# Side-chain requirements for a minibinder against an HslV family peptidase

This site on a peptidase of the HslV family posed a problem of mixed chemistry. Nonpolar side chains on a helix and nearby strands lay among charged residues and polar loops, so a binder had to cover greasy surface without stranding groups that needed water or a hydrogen-bonding partner.

Target sequence: MTTIAFDGKVLAADGQLTRGSNICNLNTQKLFICPSDEEWWITGERIVAFGVSGDITGQLALLETVRLRPGYKGLTQSSQLPAKMDFTFLMLLASGKAIVGGKREDDVTLWWSEATPPLATGSGYEYALGAMKMGANAVRAVEIASECDIYTGGEISTYELRR

Starting minibinder, 79 residues: SKDNEKYPAEEVKEILVEIAVRYFGLNEEQTKQLEEILSKYVEKSPTVTAEEYVEMMVNTLALAYFGLGIIYKPEELKV

Computed backbone of the complex, before any changes:
């Protein structure tokens, strides 16, 4: 449960980790930035950052899948993950494009689509999207979502898309 | 529904340890603890099911975030 928002410039995420109905952590890392000595790929395009919402295992699943390494070309249409995970993600590409996607619990493949900001995902996405449609930036959108969604809260982390 | 996916247990352990150290910053003691936890799956069978793979993932993150070596149900931890 989370809120991740992208306003066209900044990707922002909350820090709340939830176990059942309990708040476990308020500074959880939900944004991952590609290190300078690595390459992360989706269908032949470079990924610079992403955030994950839903099952926490989605963080590991995406990190395993996006990395360019011997024998692996990153995330492709042939990529498969174990069933039993349900998560969504928001990715920023080096080109400036944004991708919204996910994996449903019963599937072994991922779905995704290019999308135009403002964008949001997670349990608080509707609050964040509404806020951005009214002129809020991504950080303010996540703050508003934390006031409305009991699963959104804590420290807000950011990544600024550079040109 | 997908076929009965089986995954090489040692390869899964190796990948999860690598990712935990690389991206979640496990220290030497935490890495040793993680290897001990994940080795139980490897010792039981040369392969793991999708459910066991997800359990290994949950325990990897539980250790990284909380320092806990207790097996968690996947649905208990959300981001």
């Amino acid at each position: 449960m989370t809120t991740i928002a992208f306003d066209g410039k900044v990707l922002a995420a909350d820090g709340q980790l939830t176990r059942g109905s309990n708040i476990c952590n308020l500074n959880t890392q939900k944004l991952f930035i590609c290190p300078s000595d690595e390459e992360w790929w989706i269908t032949g395009e470079r990924i610079v950052a992403f955030g994950v919402s839903g099952d926490i295992t989605g963080q590991l699943a995406l990190l395993e899948t996006v990395r360019l390494r011997p024998g692996y070309k990153g995330l492709t249409q042939s990529s498969q993950l174990p069933a039993k995970m349900d998560f969504t993600f928001l990715m920023l590409l080096a080109s400036g494009k944004a991708i919204v996607g996910g994996k449903r619990e019963d599937d072994v493949t991922l779905w995704w689509s290019e999308a135009t900001p403002p964008l949001a995902t997670g349990s608080g996405y509707e609050y964040a999207l509404g806020a951005m449609k009214m002129g809020a930036n991504a950080v303010r959108a996540v703050e508003i979502a934390s006031e409305c969604d009991i699963y959104t809260g804590g420290e807000i982390s950011t990544y600024e898309l550079r040109r | 529904s997908k076929d009965n996916e089986k995954y090489p247990a040692e390869e899964v352990k190796e990948i999860l340890v690598e990712i935990a150290v690389r991206y979640f910053g496990l220290n030497e003691e935490q890495t040793k603890q993680l290897e001990e936890i994940l080795s139980k799956y490897v010792e039981k069978s040369p392969t793991v099911t999708a459910e066991e793979y997800v359990e290994m993932m949950v325990n990897t993150l539980a250790l990284a975030y909380f320092g806990l070596g207790i097996i968690y149900k996947p649905e208990e931890l959300k981001v």

All structures, and all gains, losses and ties, were computed rather than measured. Each candidate carried mutations in the incumbent, the best binder up to that point.

## 1. Positions 22 and 53

The first candidate had tyrosine in place of Arg22, which formed salt bridges with target Asp37 and Glu38, and arginine in place of Tyr53, which hydrogen-bonded to target Glu64. Interaction was predicted to be strongly disfavoured, so the starting design stayed. Binder Arg53 paired with target Glu64, while Tyr22 hydrogen-bonded to target Asp37. Losing the positive charge beside that acidic loop may have outweighed the new salt bridge.

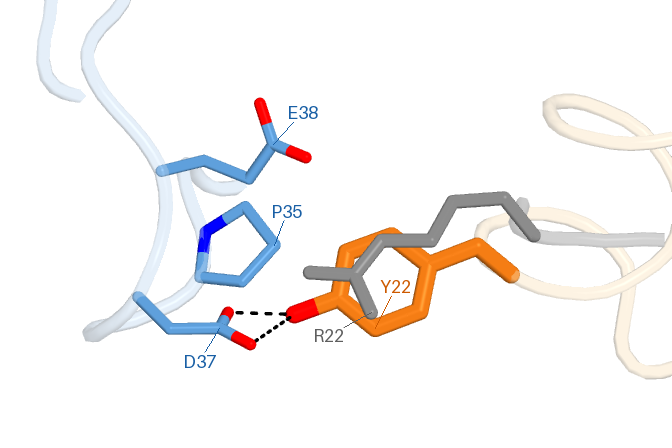
Tyrosine (orange) in place of binder Arg22 (gray), with target Pro35, Asp37 and Glu38 (blue). Here and below, any dashes link polar atoms that lie close in one sampled model; the text goes by what most predictions agree on, which may be fewer bonds.

## 2. Positions 7, 18 and 65

Glutamate went in place of Tyr7, tryptophan in place of Glu18 and methionine in place of Tyr65. The original residues had met target Pro82, Arg67 and the Leu17/Ile56 patch, respectively. These mutations were expected to weaken the complex greatly and were dropped. The binder could not be placed reliably, leaving no new contacts to explain the loss.

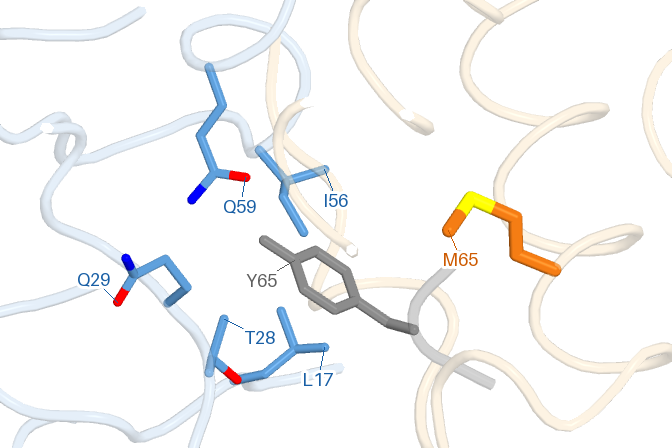
Methionine in place of binder Tyr65, overlaid on the earlier design's pose near target Leu17, Thr28, Ile56 and Gln59.

## 3. Positions 19 and 75

This candidate had leucine in place of Ile19, which rested on target Leu63 and Glu64, and glycine in place of Glu75, which had no lasting contact. Predicted binding was better than the incumbent's, and both mutations were kept. Binder Leu19 additionally reached target Leu60 and Arg67, while Gly75 grazed target Asp55. Leucine may have fitted the target helix better, or removing an acid near that aspartate may have helped.

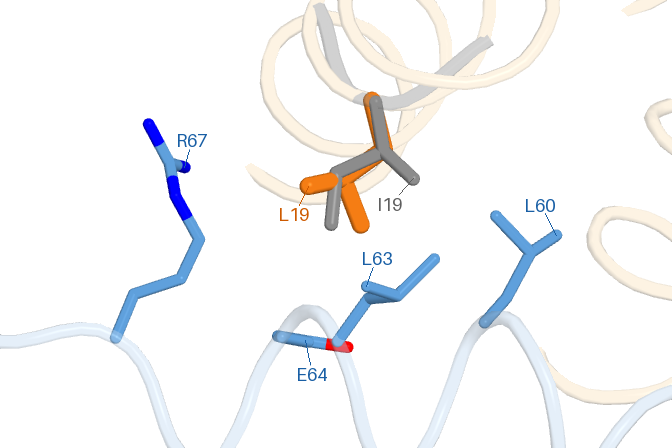
Leucine in place of binder Ile19, with target Leu60, Leu63, Glu64 and Arg67.

## 4. Positions 19 and 54

Isoleucine returned in place of Leu19, on the target helix, alongside phenylalanine in place of Val54, which touched target Thr57, Pro82, Lys84 and Met85. The computed verdict was a badly impaired binder, and the incumbent stood. Binder Ile19 lost target Arg67, Phe54 traded target Pro82 for Asp55, and binder Lys78 lost its salt bridge to that aspartate. The ring may have disturbed this pairing, though the reversion could also have contributed.

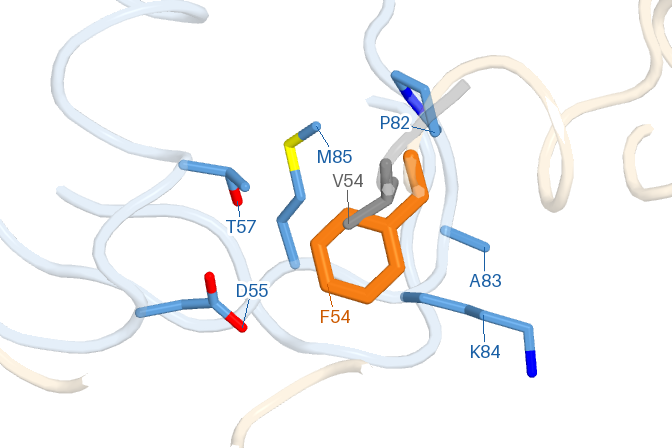
Phenylalanine in place of binder Val54, with target Asp55, Thr57, Pro82, Lys84 and Met85.

## 5. Positions 5 and 66

Arginine went in place of Glu5, which had no stable partner, and leucine in place of Phe66, which lay against target Leu17 and Cys24. The mutant was expected to bind more avidly and became the incumbent. Binder Arg5 hydrogen-bonded to target Gln80 and the Leu81 backbone, and binder Asp3 engaged target Ala83. The leucine kept the ring's partners. Anchoring the binder's N-terminal loop was a plausible cause, but neither mutation was tested alone.

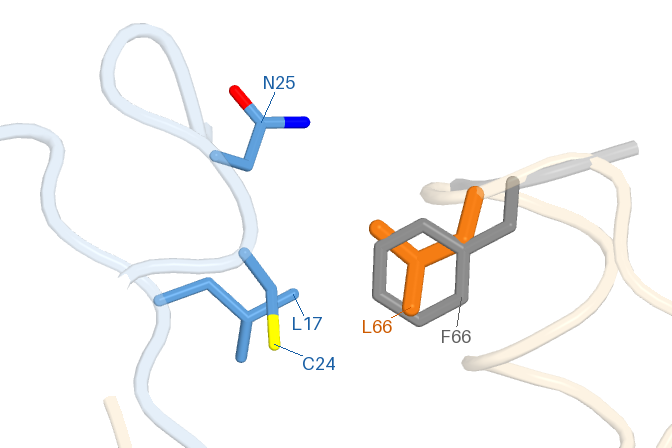
Leucine in place of binder Phe66, with target Leu17, Cys24 and Asn25.

## 6. Positions 5 and 23

Next came leucine in place of Arg5, the partner of target Gln80, and glutamate in place of Tyr23, which touched target Pro35, Glu38, Trp40, Leu63 and Arg67. Together they were a predicted setback and were discarded. Binder Leu5 only brushed the glutamine, and Glu23 sat close to target Glu38. Lost hydrogen bonds and repulsion between the acids probably both mattered.

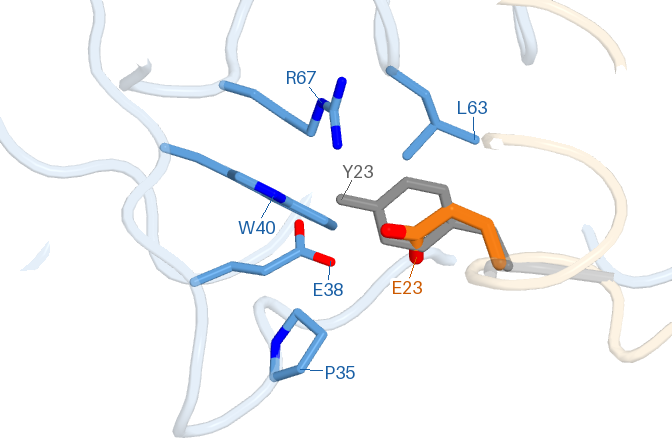
Glutamate in place of binder Tyr23, with target Pro35, Glu38, Trp40, Leu63 and Arg67.

## 7. Positions 22, 24 and 68

Lysine went in place of Arg22, which paired with target Glu38 but lay near target Arg67. With it came leucine in place of Phe24, which touched target Phe32 and Leu63, and proline in place of Leu68, which lacked a steady contact. Interaction was predicted to be favoured, and all three were carried forward. Binder Lys22 bridged target Asp37 and Glu38 without the close positive neighbour, possibly easing repulsion. Binder Leu24 retained only target Phe32, and the proline stayed off the interface.

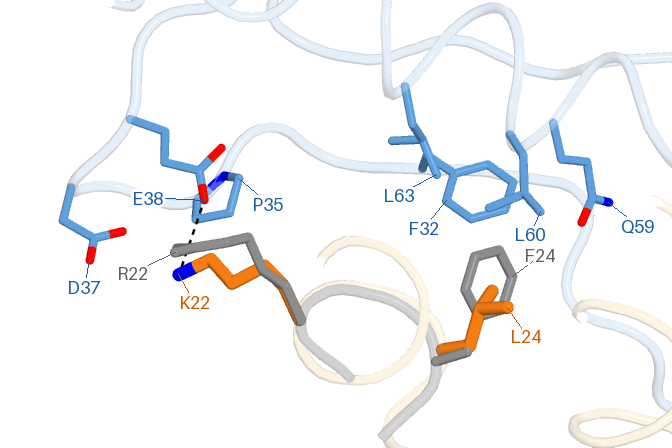
Lysine in place of binder Arg22 and leucine in place of Phe24, with target Phe32, Asp37, Glu38 and Leu63.

## 8. Positions 5 and 66

Glutamate returned in place of Arg5, which held target Gln80, Leu81 and Val108, and phenylalanine in place of Leu66, which touched target Leu17 and Cys24. The reversal was expected to weaken the complex and was not kept. The ring made the same contacts as leucine, but binder Glu5 and Asp3 both disengaged, again suggesting that the N-terminal anchor mattered.

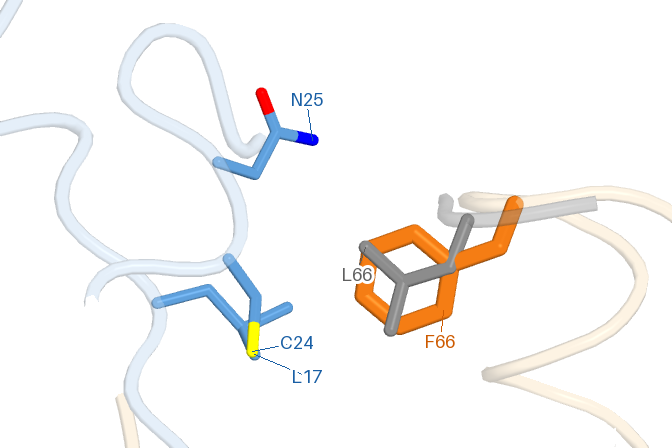
Phenylalanine in place of binder Leu66, with target Leu17, Cys24 and Asn25.

## 9. Positions 18, 60 and 77

This candidate had tryptophan in place of both Glu18 and Thr60, the respective partners of target Arg67 and Leu60, and phenylalanine in place of Leu77, which touched target Arg19 and Ile56. Modelled binding was far worse than that of the incumbent, which remained. Binder Phe77 added target Leu17 and Cys24, but Trp18 offered the target's Arg67 only packing, and binder Lys22 lost its bridge to target Glu38. Extra bulk apparently could not repay the lost charge pairs.

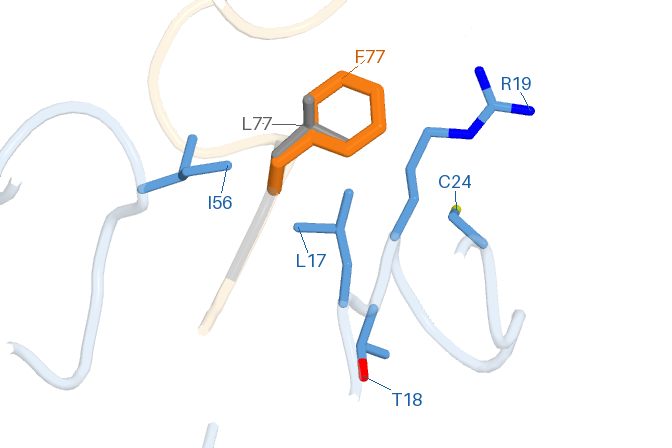
Phenylalanine in place of binder Leu77, with target Leu17, Arg19, Cys24 and Ile56.

## 10. Positions 12, 24 and 76

Lysine went in place of Val12, which had no regular contact, phenylalanine in place of Leu24, on target Phe32, and aspartate in place of Glu76, paired with target Arg19. The computed verdict was an equivalent binder, so the incumbent stayed. Binder Lys12 bridged to target Glu64, Phe24 added target Leu63, and the aspartate preserved the existing pair. Reduced packing by binder Tyr23 and Met57 may have offset the gains.

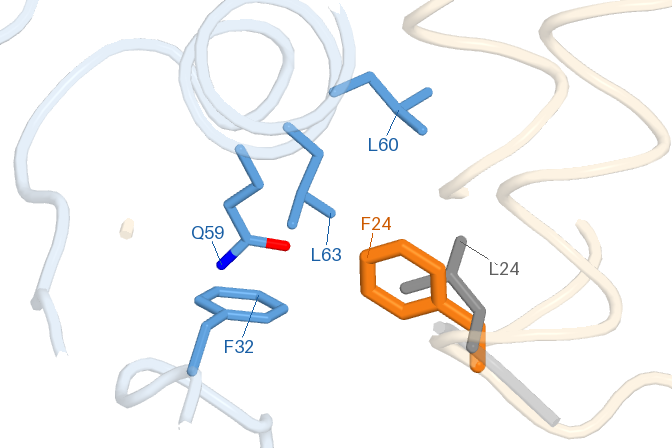
Phenylalanine in place of binder Leu24, with target Phe32, Gln59, Leu60 and Leu63.

## 11. Positions 24 and 65

Phenylalanine went in place of both Leu24, on target Phe32, and Tyr65, whose hydroxyl bonded to target Gln59 and the Gln29 backbone. The mutant was expected to bind about as the incumbent did and was not adopted. Binder Phe65 lost those bonds and target Leu17 but still covered target Thr28, Gln29 and Ile56. The hydroxyl seemed dispensable, unless binder Phe24 compensated by reaching target Leu63.

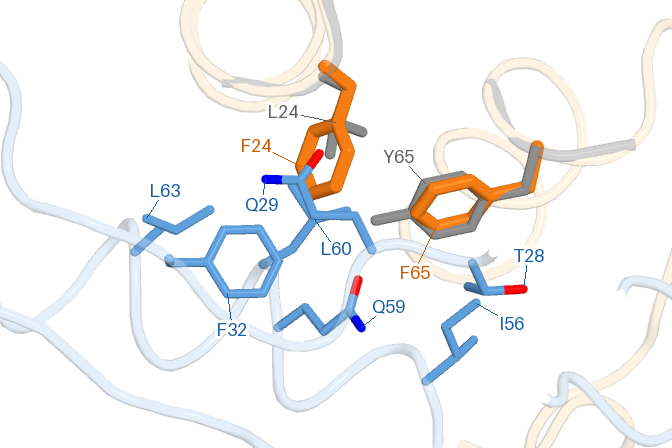
Phenylalanine in place of binder Tyr65 and Leu24, with target Thr28, Gln29, Phe32, Ile56 and Leu63.

## 12. Positions 60 and 75

Tyrosine went in place of both Thr60, which rested on target Leu60, and Gly75, which skimmed target Asp55. The pair was a large predicted setback and was dropped. Neither ring found a new partner, while binder Leu19, Val54 and Met57 each lost some packing, suggesting that the bulk unsettled neighbouring contacts.

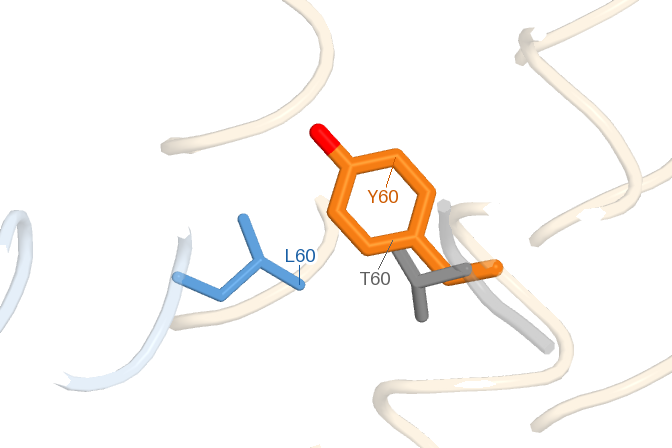
Tyrosine in place of binder Thr60, with target Leu60.

## 13. Positions 23 and 50

Asparagine went in place of Tyr23, which spanned target Pro35, Glu38, Trp40, Leu63 and Arg67, and valine in place of Ala50, which scarcely reached target Pro82 and Ala83. Interaction was predicted to be essentially unaffected, and the incumbent stood. Binder Asn23 kept only target Leu63, whereas Val50 settled against target Pro82, Ala83 and Lys84. Gains on that loop may have balanced the missing ring.

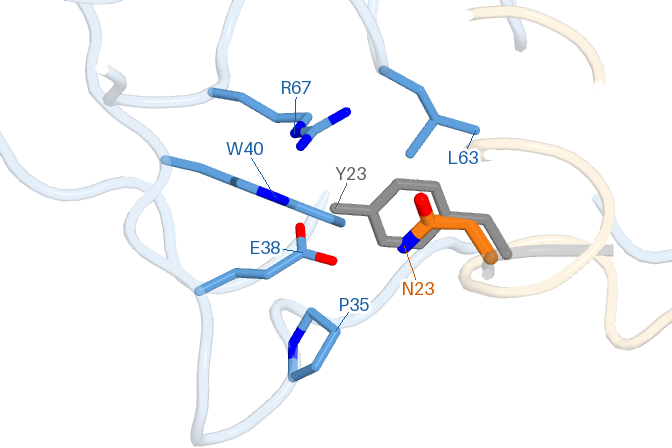
Asparagine in place of binder Tyr23, with target Pro35, Glu38, Trp40, Leu63 and Arg67.

## 14. Positions 61 and 66

This candidate had tyrosine in place of both Leu61, which touched target Ile56, Thr57, Gln59 and Leu60, and Leu66, on target Leu17 and Cys24. The mutations were expected to weaken the complex and were set aside. Binder Tyr61 added hydrogen bonds to the helix but lost target Thr57, and Tyr66 hardly met the leucine's partners. The polar gains apparently did not cover the lost packing.

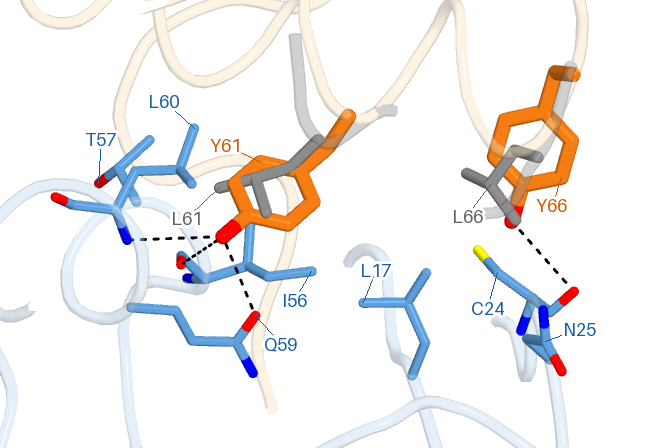
Tyrosine in place of binder Leu61 and Leu66, with target Leu17, Cys24, Ile56, Gln59 and Leu60.

## 15. Positions 61, 66 and 79

Phenylalanine went in place of Leu61, on the target helix, methionine in place of Leu66, on target Leu17 and Cys24, and histidine in place of Val79, against target Lys30 and Ile56. Predicted binding was far worse than the incumbent's, and none was kept. Binder Phe61 lost target Thr57 and Leu60, the methionine held both partners, and the histidine added hydrogen bonds. Poorer helix packing or the cost of burying a polar ring could have been responsible.

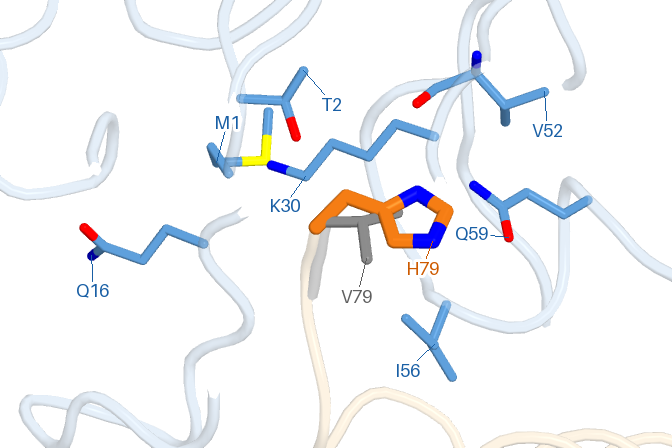
Histidine in place of binder Val79, with target Met1, Lys30, Val52, Ile56 and Gln59.

## 16. Positions 23 and 77

Isoleucine went in place of Tyr23, hydrogen-bonded to target Glu38, and threonine in place of Leu77, against target Arg19 and Ile56. The computed verdict was a severely impaired binder, leaving the incumbent unchanged. Binder Ile23 gained target Phe32 but lost Glu38, Trp40 and Arg67, while binder Thr77 exchanged target Arg19 for Leu17. Since candidate 13 had tolerated losing the tyrosine, the smaller, more polar threonine may have shared the blame.

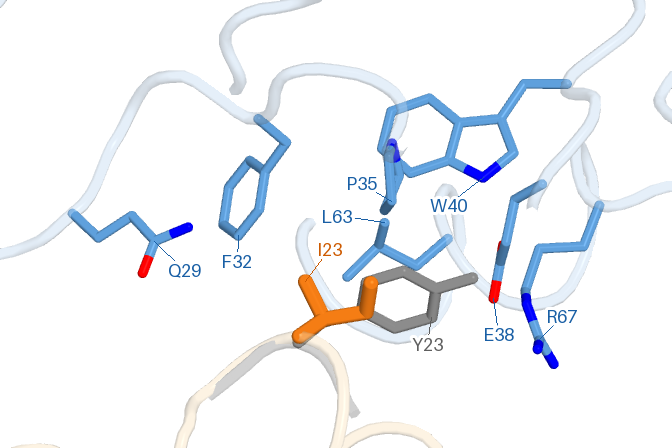
Isoleucine in place of binder Tyr23, with target Phe32, Pro35, Glu38, Trp40 and Leu63.

## 17. Positions 23, 57 and 72

Arginine went in place of Tyr23, beside target Glu38 and Trp40, glutamine in place of Met57, which covered target Thr57, Leu60, Ala61 and Met85, and tryptophan in place of Tyr72, on target Arg19. The mutant was expected to bind less avidly and was not adopted. Binder Arg23 bridged to target Glu38 as binder Lys22 lost that pairing. The tryptophan kept its partner, but the glutamine lost target Ala61 and Met85. Nonpolar packing seemed to have been surrendered for a merely relocated salt bridge.

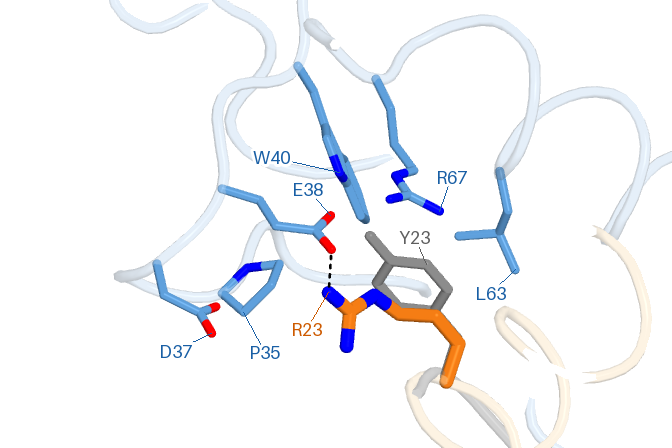
Arginine in place of binder Tyr23, with target Pro35, Asp37, Glu38 and Leu63.

## The resulting design and the target's preferences

Candidate 7 was the best overall, with predicted binding far better than the start's and a confidently modelled interface. It carried arginine in place of Glu5, leucine in place of Ile19, Phe24 and Phe66, lysine in place of Arg22, proline in place of Leu68 and glycine in place of Glu75.

Final sequence: SKDNRKYPAEEVKEILVELAVKYLGLNEEQTKQLEEILSKYVEKSPTVTAEEYVEMMVNTLALAYLGPGIIYKPGELKV

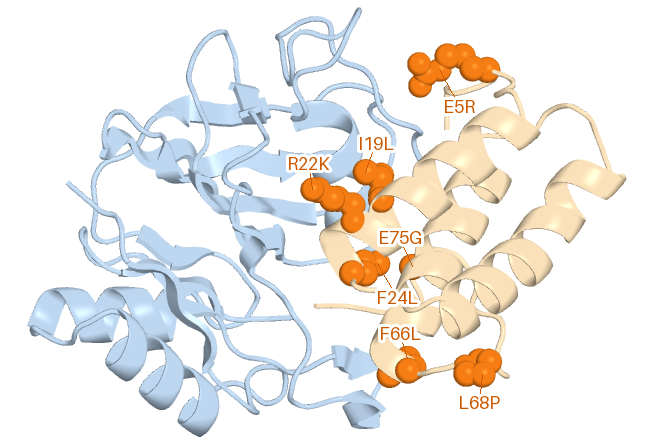
The final complex, with the target pale blue, the binder pale orange and side chains differing from the start as orange spheres.

Because mutations always came in groups, preferences at single positions remained inferences. The predictions favoured aliphatic side chains against the target helix, supplied by binder Leu19, Val54, Met57 and Leu61. Near the target strands they favoured a ring at binder position 65, leucine at 66, and nonpolar Leu77 and Val79 on a tail held by backbone hydrogen bonds. Around this core, they favoured binder Arg5 against the target's Gln80 loop, binder Glu18 opposite target Arg67, and binder Lys22 opposite target Asp37 and Glu38.

Binder position 24 accepted leucine or phenylalanine. Tyrosine made the broadest contacts at 23, although asparagine matched it when accompanied by valine at 50. The predictions disfavoured candidates that put an acid beside target Glu38, removed the charges at binder positions 18 or 22, or introduced aromatic rings at 54, 60 or 61, even when those rings made new contacts.